# Shaping a nanobody against a cyanobacterial plasmid stabilization protein

This site on a plasmid stabilization protein from Cyanophyceae poses a problem of mixed chemistry. Leucines and isoleucines on two helices and a strand offer a greasy surface, but glutamines, aspartates and arginines lie among them. A nanobody has to cover the hydrocarbon without stranding the polar groups away from water.

Target sequence: MRRYIISVPALQDLQEIIDYFAQTNVETGDKFINKFDAWCQKLRSFPAIGKRYNGVYPGLRGVLIDEYIMFYRVTDDLVEIVRIVHGKRDLLSLFQ

Starting nanobody: EVQLVESGGGLVQAGGSLRLSCVASGITISRYVMAWYRQPPGNERDWVATILGSFTFYADSVKGRFTVSRDNAKNTLYLQMNSLEPEDTATYYCWDGKSNIWGQGTLVTVSS

The two are predicted to dock like this:
């Protein structure tokens, strides 16, 4: 089972998502964070489960949480959560 | 202006405990993603723990030993560190997700 870390940009993305739900539907925000946590735990055991996004950035993978994509990278001993962004975003501009 | 001021660092023997505090001003921390990071001597800054509302997240190296919490009345973030190991020696930084502001850090030295 790999360890995981959450990057600063991913934490900033979480802040923006929580701010959005705080103004629209707080219960949806809490459920989102629960799904995020569950995915972090699952990726520790199954790091290759996410879709490949090599066209966006080499070695990048992602899983869906509602309308968002949780992007992560995997090394031999680590899963790094790198971004959490709405699926309609211009993904190439995010990693430039 | 947003400021974060860490305190509570010091010298402690392995197996000991410390509680770090991060007093925030210019921001109300109750709704924001906040985190502790640490920078071991000669190394990069590593994620330690995150608090977001009632949710807490921990790096595997500290899980079960460290507890992040906040006191909204005092606008203060805490890191309770138990069962300290020499590998925990680092400068510990408080981070605020809304403003992307870091504190100046507090040094923790764990002797064997």
């Amino acid at each position: 089972m790999r360890r995981y870390i959450i990057s600063v940009p991913a934490l900033q993305d979480l802040q923006e998502i929580i701010d959005y739900f705080a103004q629209t539907n707080v219960e949806t925000g809490d459920k989102f964070i629960n799904k995020f946590d569950a995915w972090c735990q699952k990726l520790r055991s199954f790091p290759a489960i996410g879709k490949r996004y090599n066209g966006v950035y080499p070695g990048l993978r992602g899983v869906l949480i509602d309308e968002y994509i949780m992007f992560y990278r995997v090394t031999d001993d680590l899963v790094e959560i790198v971004r959490i962004v709405h699926g309609k975003r211009d993904l190439l501009s995010l990693f430039q | 202006e947003v400021q974060l001021v860490e305190s509570g660092g010091g010298l402690v023997q392995a197996g000991g405990s410390l509680r770090l505090s991060c007093v925030a001003s210019g921001i109300t921390i109750s709704r924001y993603v906040m985190a502790w990071y640490r920078q071991p001597p000669g190394n990069e800054r590593d994620w330690v723990a995150t608090i977001l509302g009632s949710f807490t997240f921990y790096a595997d190296s500290v899980k079960g030993r460290f507890t992040v919490s906040r006191d909204n009345a005092k606008n203060t973030l805490y890191l309770q560190m138990n069962s300290l190991e020499p590998e925990d020696t680092a400068t510990y930084y408080c981070w605020d997700g809304k403003s992307n502001i870091w504190g100046q850090g507090t040094l923790v030295t764990v002797s064997s």

All structures and binding effects here are predictions, since none of these nanobodies has been made or assayed. Numbering runs sequentially along each chain rather than following an antibody scheme. Mutations are always in the nanobody, and each variant is compared with the parent, the best design up to that point.

1. F57L, in CDR2, is predicted to be strongly deleterious. The phenylalanine lies against the target's I6, I33, F36 and D37, bridging a strand and a helix, while leucine keeps only F36 and D37. Both side chains are hydrophobic, so the spot probably favors the reach and flat face of a ring.

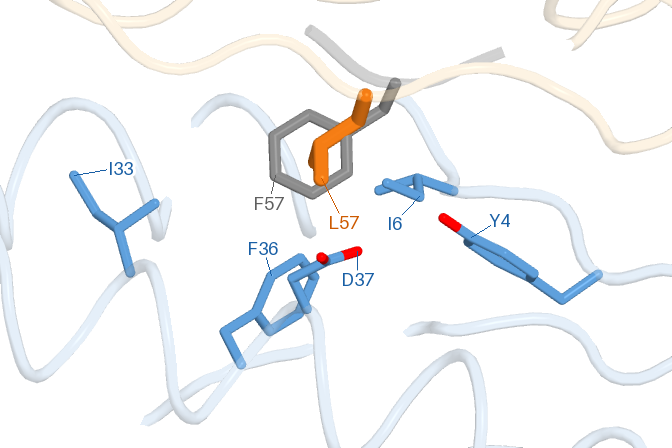
F57L beside target Y4, I6, I33, F36 and D37, with the old side chain gray, the new one orange and the target's residues blue. The close-ups each come from a single predicted structure, whose polar contacts are dashed; some don't hold up in repeat predictions, and the text doesn't count them.

2. W95Y, in CDR3, comes out neutral in the prediction. Tryptophan covers the target's V8, L11 and Q12, and tyrosine gives up only Q12. A smaller aromatic seems sufficient for the hydrophobic pair, but with no gain the parent keeps W95.

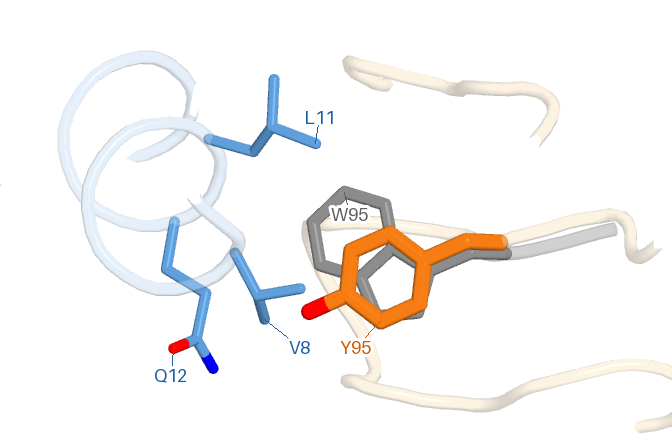
W95Y with target V8, L11 and Q12.

3. With V33F in CDR1 and F57I in CDR2, the nanobody is far less likely to bind, by the model. No reliable complex emerges, so the new contacts are unknown. The parent's V33 nestles against target L11, L14 and Q15, with a backbone hydrogen bond to Q15. A ring could crowd that space, but position 57 loses its own ring at the same time, and either change might be responsible.

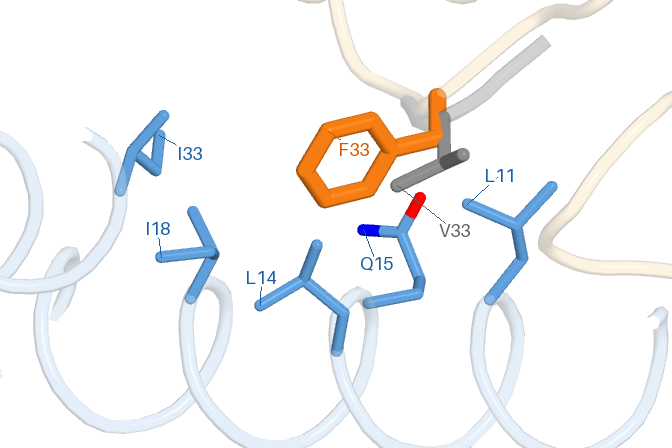
V33F with target L11, L14, Q15, I18 and I33.

4. The CDR2 mutation F55I is predicted to be deleterious. Isoleucine retains the phenylalanine's contacts with target I33 and N34 and adds D37, while the nanobody's Y37 loses touch with target L11. A branched side chain may cover this helix less well than a ring, and hydrocarbon is a poor partner for an aspartate.

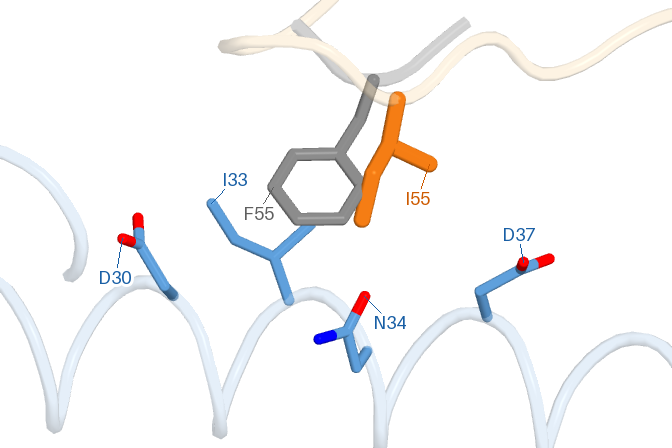
F55I with target D30, I33, N34 and D37.

5. Pairing T50L in CDR2 with G97A in CDR3 is predicted to be neutral. Leucine meets target L11, as threonine does. Where glycine only grazes target Q12 and Q15, alanine rests on Q12 and hydrogen-bonds to it through the backbone. In the framework, however, Y37 loses target V8 and L11, W47 loses target Y4, and K63 approaches the like-charged target R44. Gains and losses may cancel, and the parent stays.

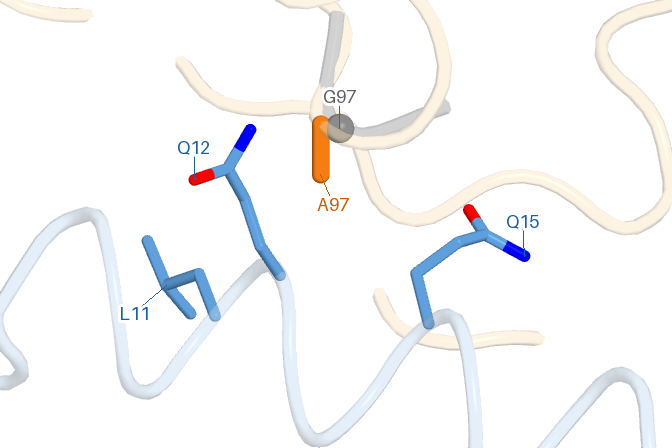
G97A with target L11, Q12 and Q15.

6. At the same positions, T50V with G97F is predicted to be strongly deleterious, and the model cannot place the nanobody with confidence. Valine is about the size of threonine, so the likelier trouble is a bulky ring replacing glycine next to target Q12 and Q15. The variant does not separate the two mutations.

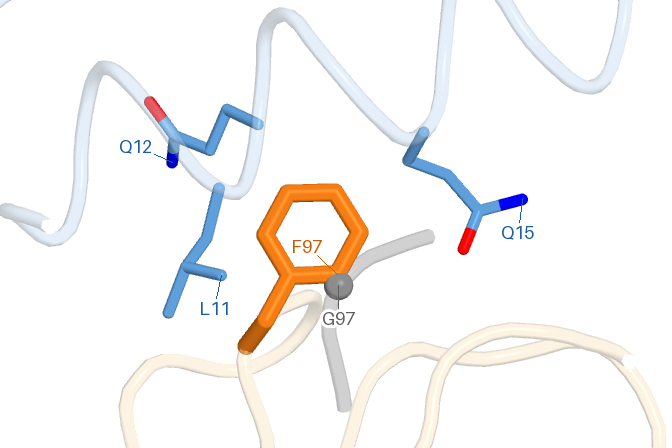
G97F with target L11, Q12 and Q15.

7. K98R, in CDR3, leaves the nanobody about as likely to bind, by the model. Arginine, like lysine, lies along target Q15 and forms a salt bridge with target D19, although the nanobody's V33 slips off target L14. Either long, positive side chain appears to serve, and K98 remains.

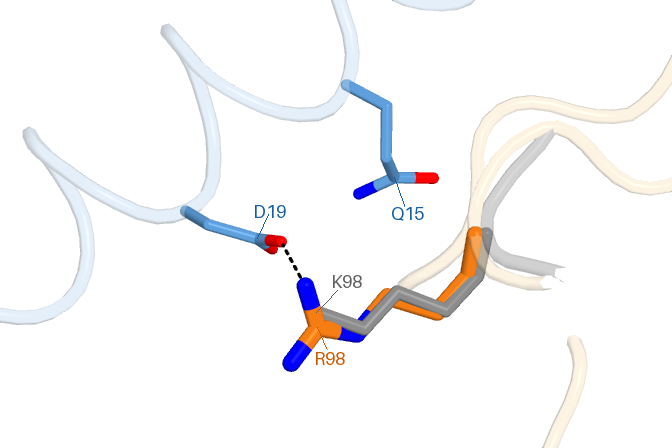
K98R with target Q15 and D19.

8. K98T is predicted to be deleterious. Short, uncharged threonine loses the salt bridge to target D19 and hardly reaches target Q15. The nanobody's V33 again leaves target L14, but that also happens with arginine, so the missing charge and length are the better explanation.

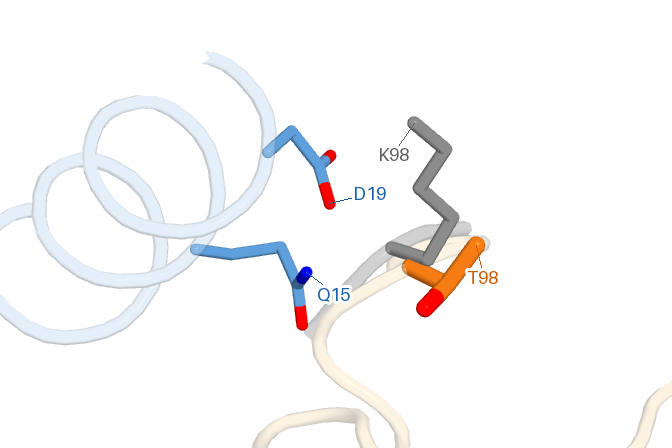
K98T with target Q15 and D19.

9. Combining L52F in CDR2 with N100S in CDR3 makes binding far less likely, by the model, and yields no dependable structure of the complex. In the parent, L52 sits against target I18 and I33, where the two helices meet, while N100 only skims target V8 and Q12. Phenylalanine may overfill the space between the helices, though the serine could contribute too.

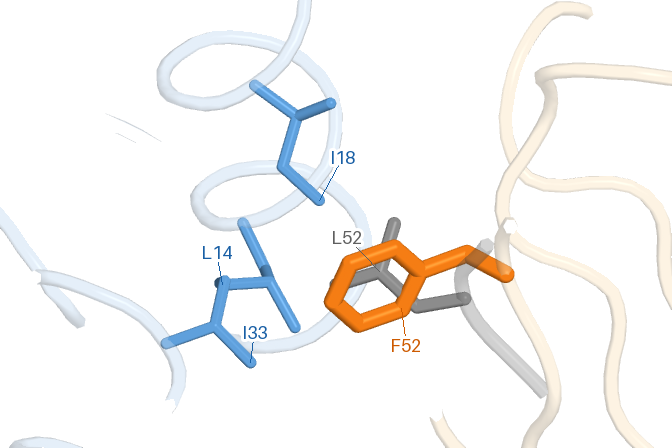
L52F with target L14, I18 and I33.

10. On its own, N100T is predicted to be deleterious. Threonine settles against target Q12, which asparagine only brushes. The contacts do not explain the loss, and show that closer contact need not mean a better design.

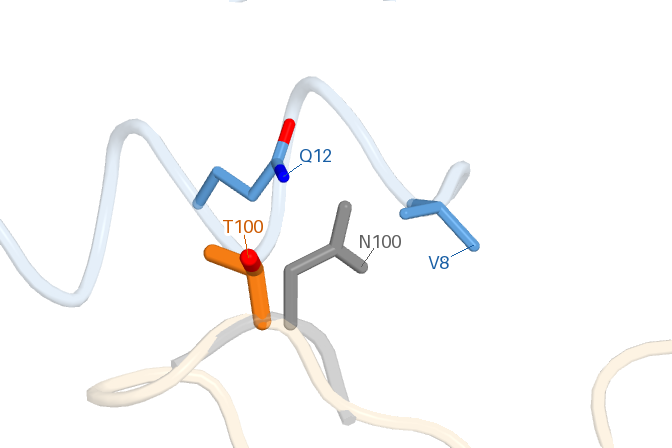
N100T with target V8 and Q12.

11. Y32N in CDR1 together with F57Y in CDR2 has a neutral predicted effect, so neither is kept. Asparagine largely withdraws from target Q15. Tyrosine at 57 holds target F36 and D37, and trades packing against I6 and I33 for a hydrogen bond to the I33 backbone. The nanobody's D60 also loses target R3. Leucine at 57 sheds the same packing and fares much worse, suggesting that the ring or the new hydrogen bond compensates, though Y32N clouds the comparison.

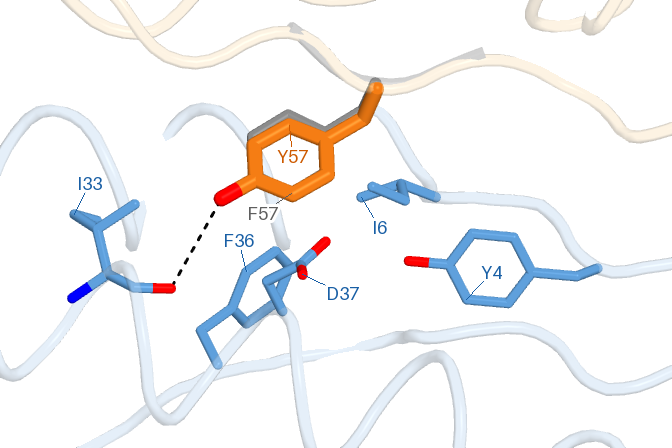
F57Y with target Y4, I6, I33, F36 and D37.

12. R31K in CDR1 with S54R in CDR2 is predicted to be beneficial. Neither original residue has a lasting contact with the target. The new lysine only glances off target Q15, but the arginine forms a salt bridge with target D30. That charge pair is the plausible source of the gain, although it is not tested alone. Both mutations enter the parent.

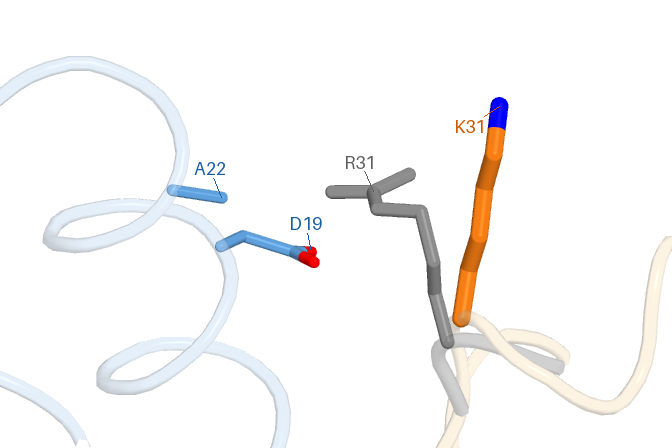
R31K with target D19 and A22.

13. For A35L, in CDR1, the predicted effect is strongly deleterious. Alanine makes only light contact with target L11, which might look like room to grow, yet leucine leaves the model without a credible binding arrangement. The nanobody's V33, T50 and W95 already surround that target residue, so there may be little space to fill.

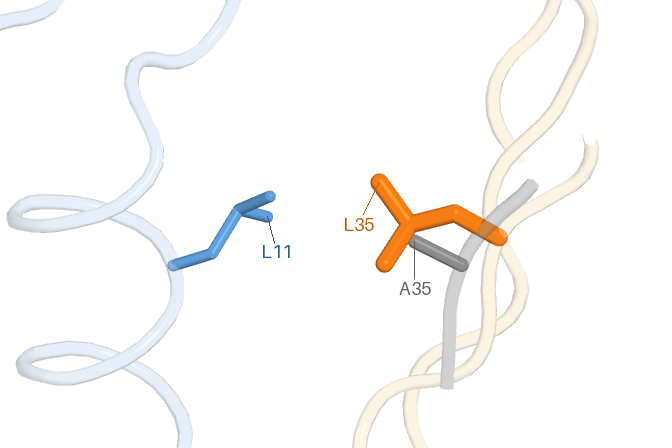
A35L with target L11.

14. L52V makes the nanobody more likely to bind, by the model, and is carried forward. Valine touches the same target residues as leucine, I18 and I33, so the contacts alone do not account for the gain. A more compact side chain may let CDR2 seat more comfortably between the helices, which would fit the poor result of the variant containing L52F.

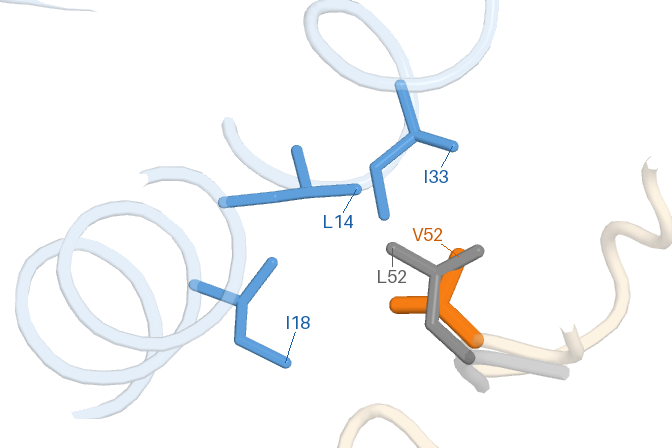
L52V with target L14, I18 and I33.

15. Together, I29V in CDR1, G53R in CDR2 and G97A in CDR3 are predicted to be beneficial, and all three join the parent. Position 29 stays clear of the target. Unlike the glycine it replaces, R53 engages it, forming a salt bridge to target D30 and lying across target I33. A97 again rests on target Q12. Arginine's long stem and charged tip suit an aspartate beside a hydrophobic patch, but the credit cannot be assigned to one mutation.

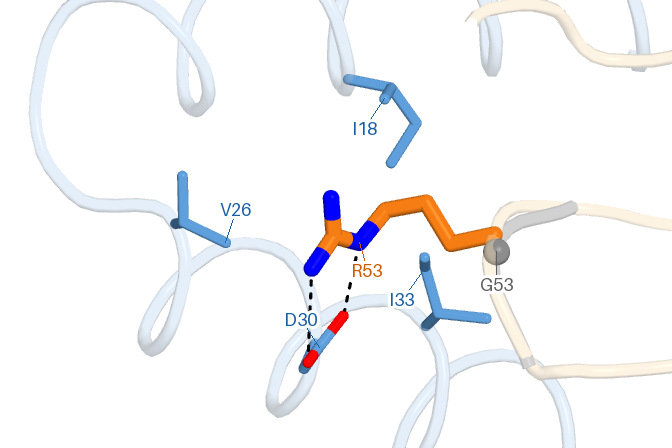
G53R with target I18, V26, D30 and I33.

16. The combination of Y32S and V33G in CDR1 with F55L in CDR2 is far less likely to bind, by the model. Serine scarcely reaches target Q15. Glycine keeps the backbone hydrogen bond to Q15 but loses valine's packing against it and target L11. Leucine holds target I33 and N34 but not D30, which F55 touches in this parent. The nanobody's V52 also loses target L14 and I18, while A97 gains target Q15. Shrinking these side chains together probably leaves the helices poorly covered.

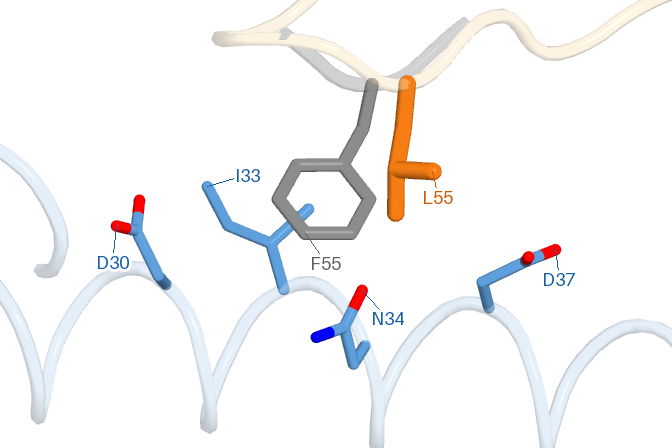
F55L with target D30, I33, N34 and D37.

17. A35I in CDR1, with Y58P and A59R in CDR2, is predicted to be strongly deleterious. Isoleucine presses against target L11, but the nanobody's V33 loses that contact, Y37 loses target V8 and W47 loses target I6. Positions 58 and 59 originally skim target Y4. Proline drops that contact and may distort the strand, while arginine puts a positive charge near target R3. R53 gains a hydrogen bond to the target's V26 backbone, and A97 gains target L11 and a backbone hydrogen bond to Q12, but these apparently cannot make up the difference.

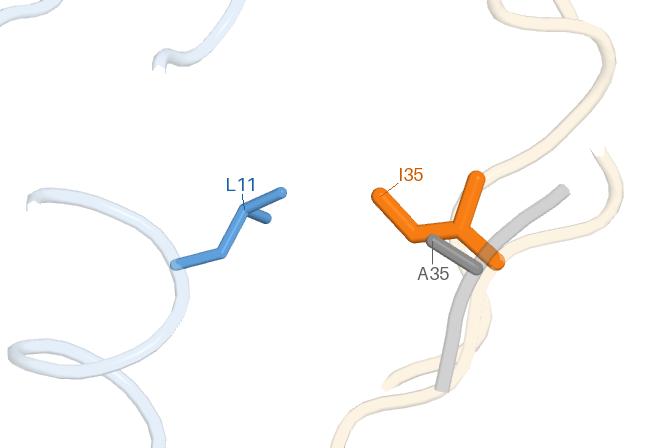
A35I with target L11.

The best design comes from variant 15 and carries I29V, R31K, L52V, G53R, S54R and G97A. Its interface is modelled with confidence, and it is predicted to be far more likely to bind than the starting nanobody.

Final nanobody: EVQLVESGGGLVQAGGSLRLSCVASGITVSKYVMAWYRQPPGNERDWVATIVRRFTFYADSVKGRFTVSRDNAKNTLYLQMNSLEPEDTATYYCWDAKSNIWGQGTLVTVSS

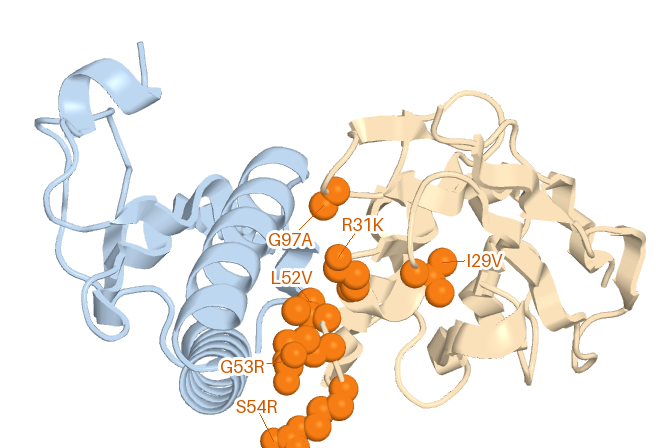
The final complex, with the target pale blue, the nanobody pale orange and the side chains that differ from the start shown as orange spheres.

For this target, the predictions favor a closely fitted hydrophobic center. Aromatics at nanobody positions 55 and 57 cover the helix around target I33, and a compact valine at 52 meets target L14, I18 and I33. V33, T50 and an aromatic at 95 enclose target L11. The framework contributes as well, with Y37 and W102 on target V8 and W47 along the strand from Y4 to I6, although these residues are never varied.

Around that center, the predictions favor complementary charge: lysine or arginine at 98 for target D19, arginines at 53 and 54 for target D30, and the existing D60 for target R44. They favor keeping positions 35 and 97 small and leaving N100 in place. The changes to avoid are replacing the rings at 55 or 57 with aliphatic side chains, enlarging 35, and removing the long positive side chain at 98. On the weaker evidence of combined mutations, the predictions also discourage rings at 33, 52 or 97, glycine at 33, and positive charge near target R3.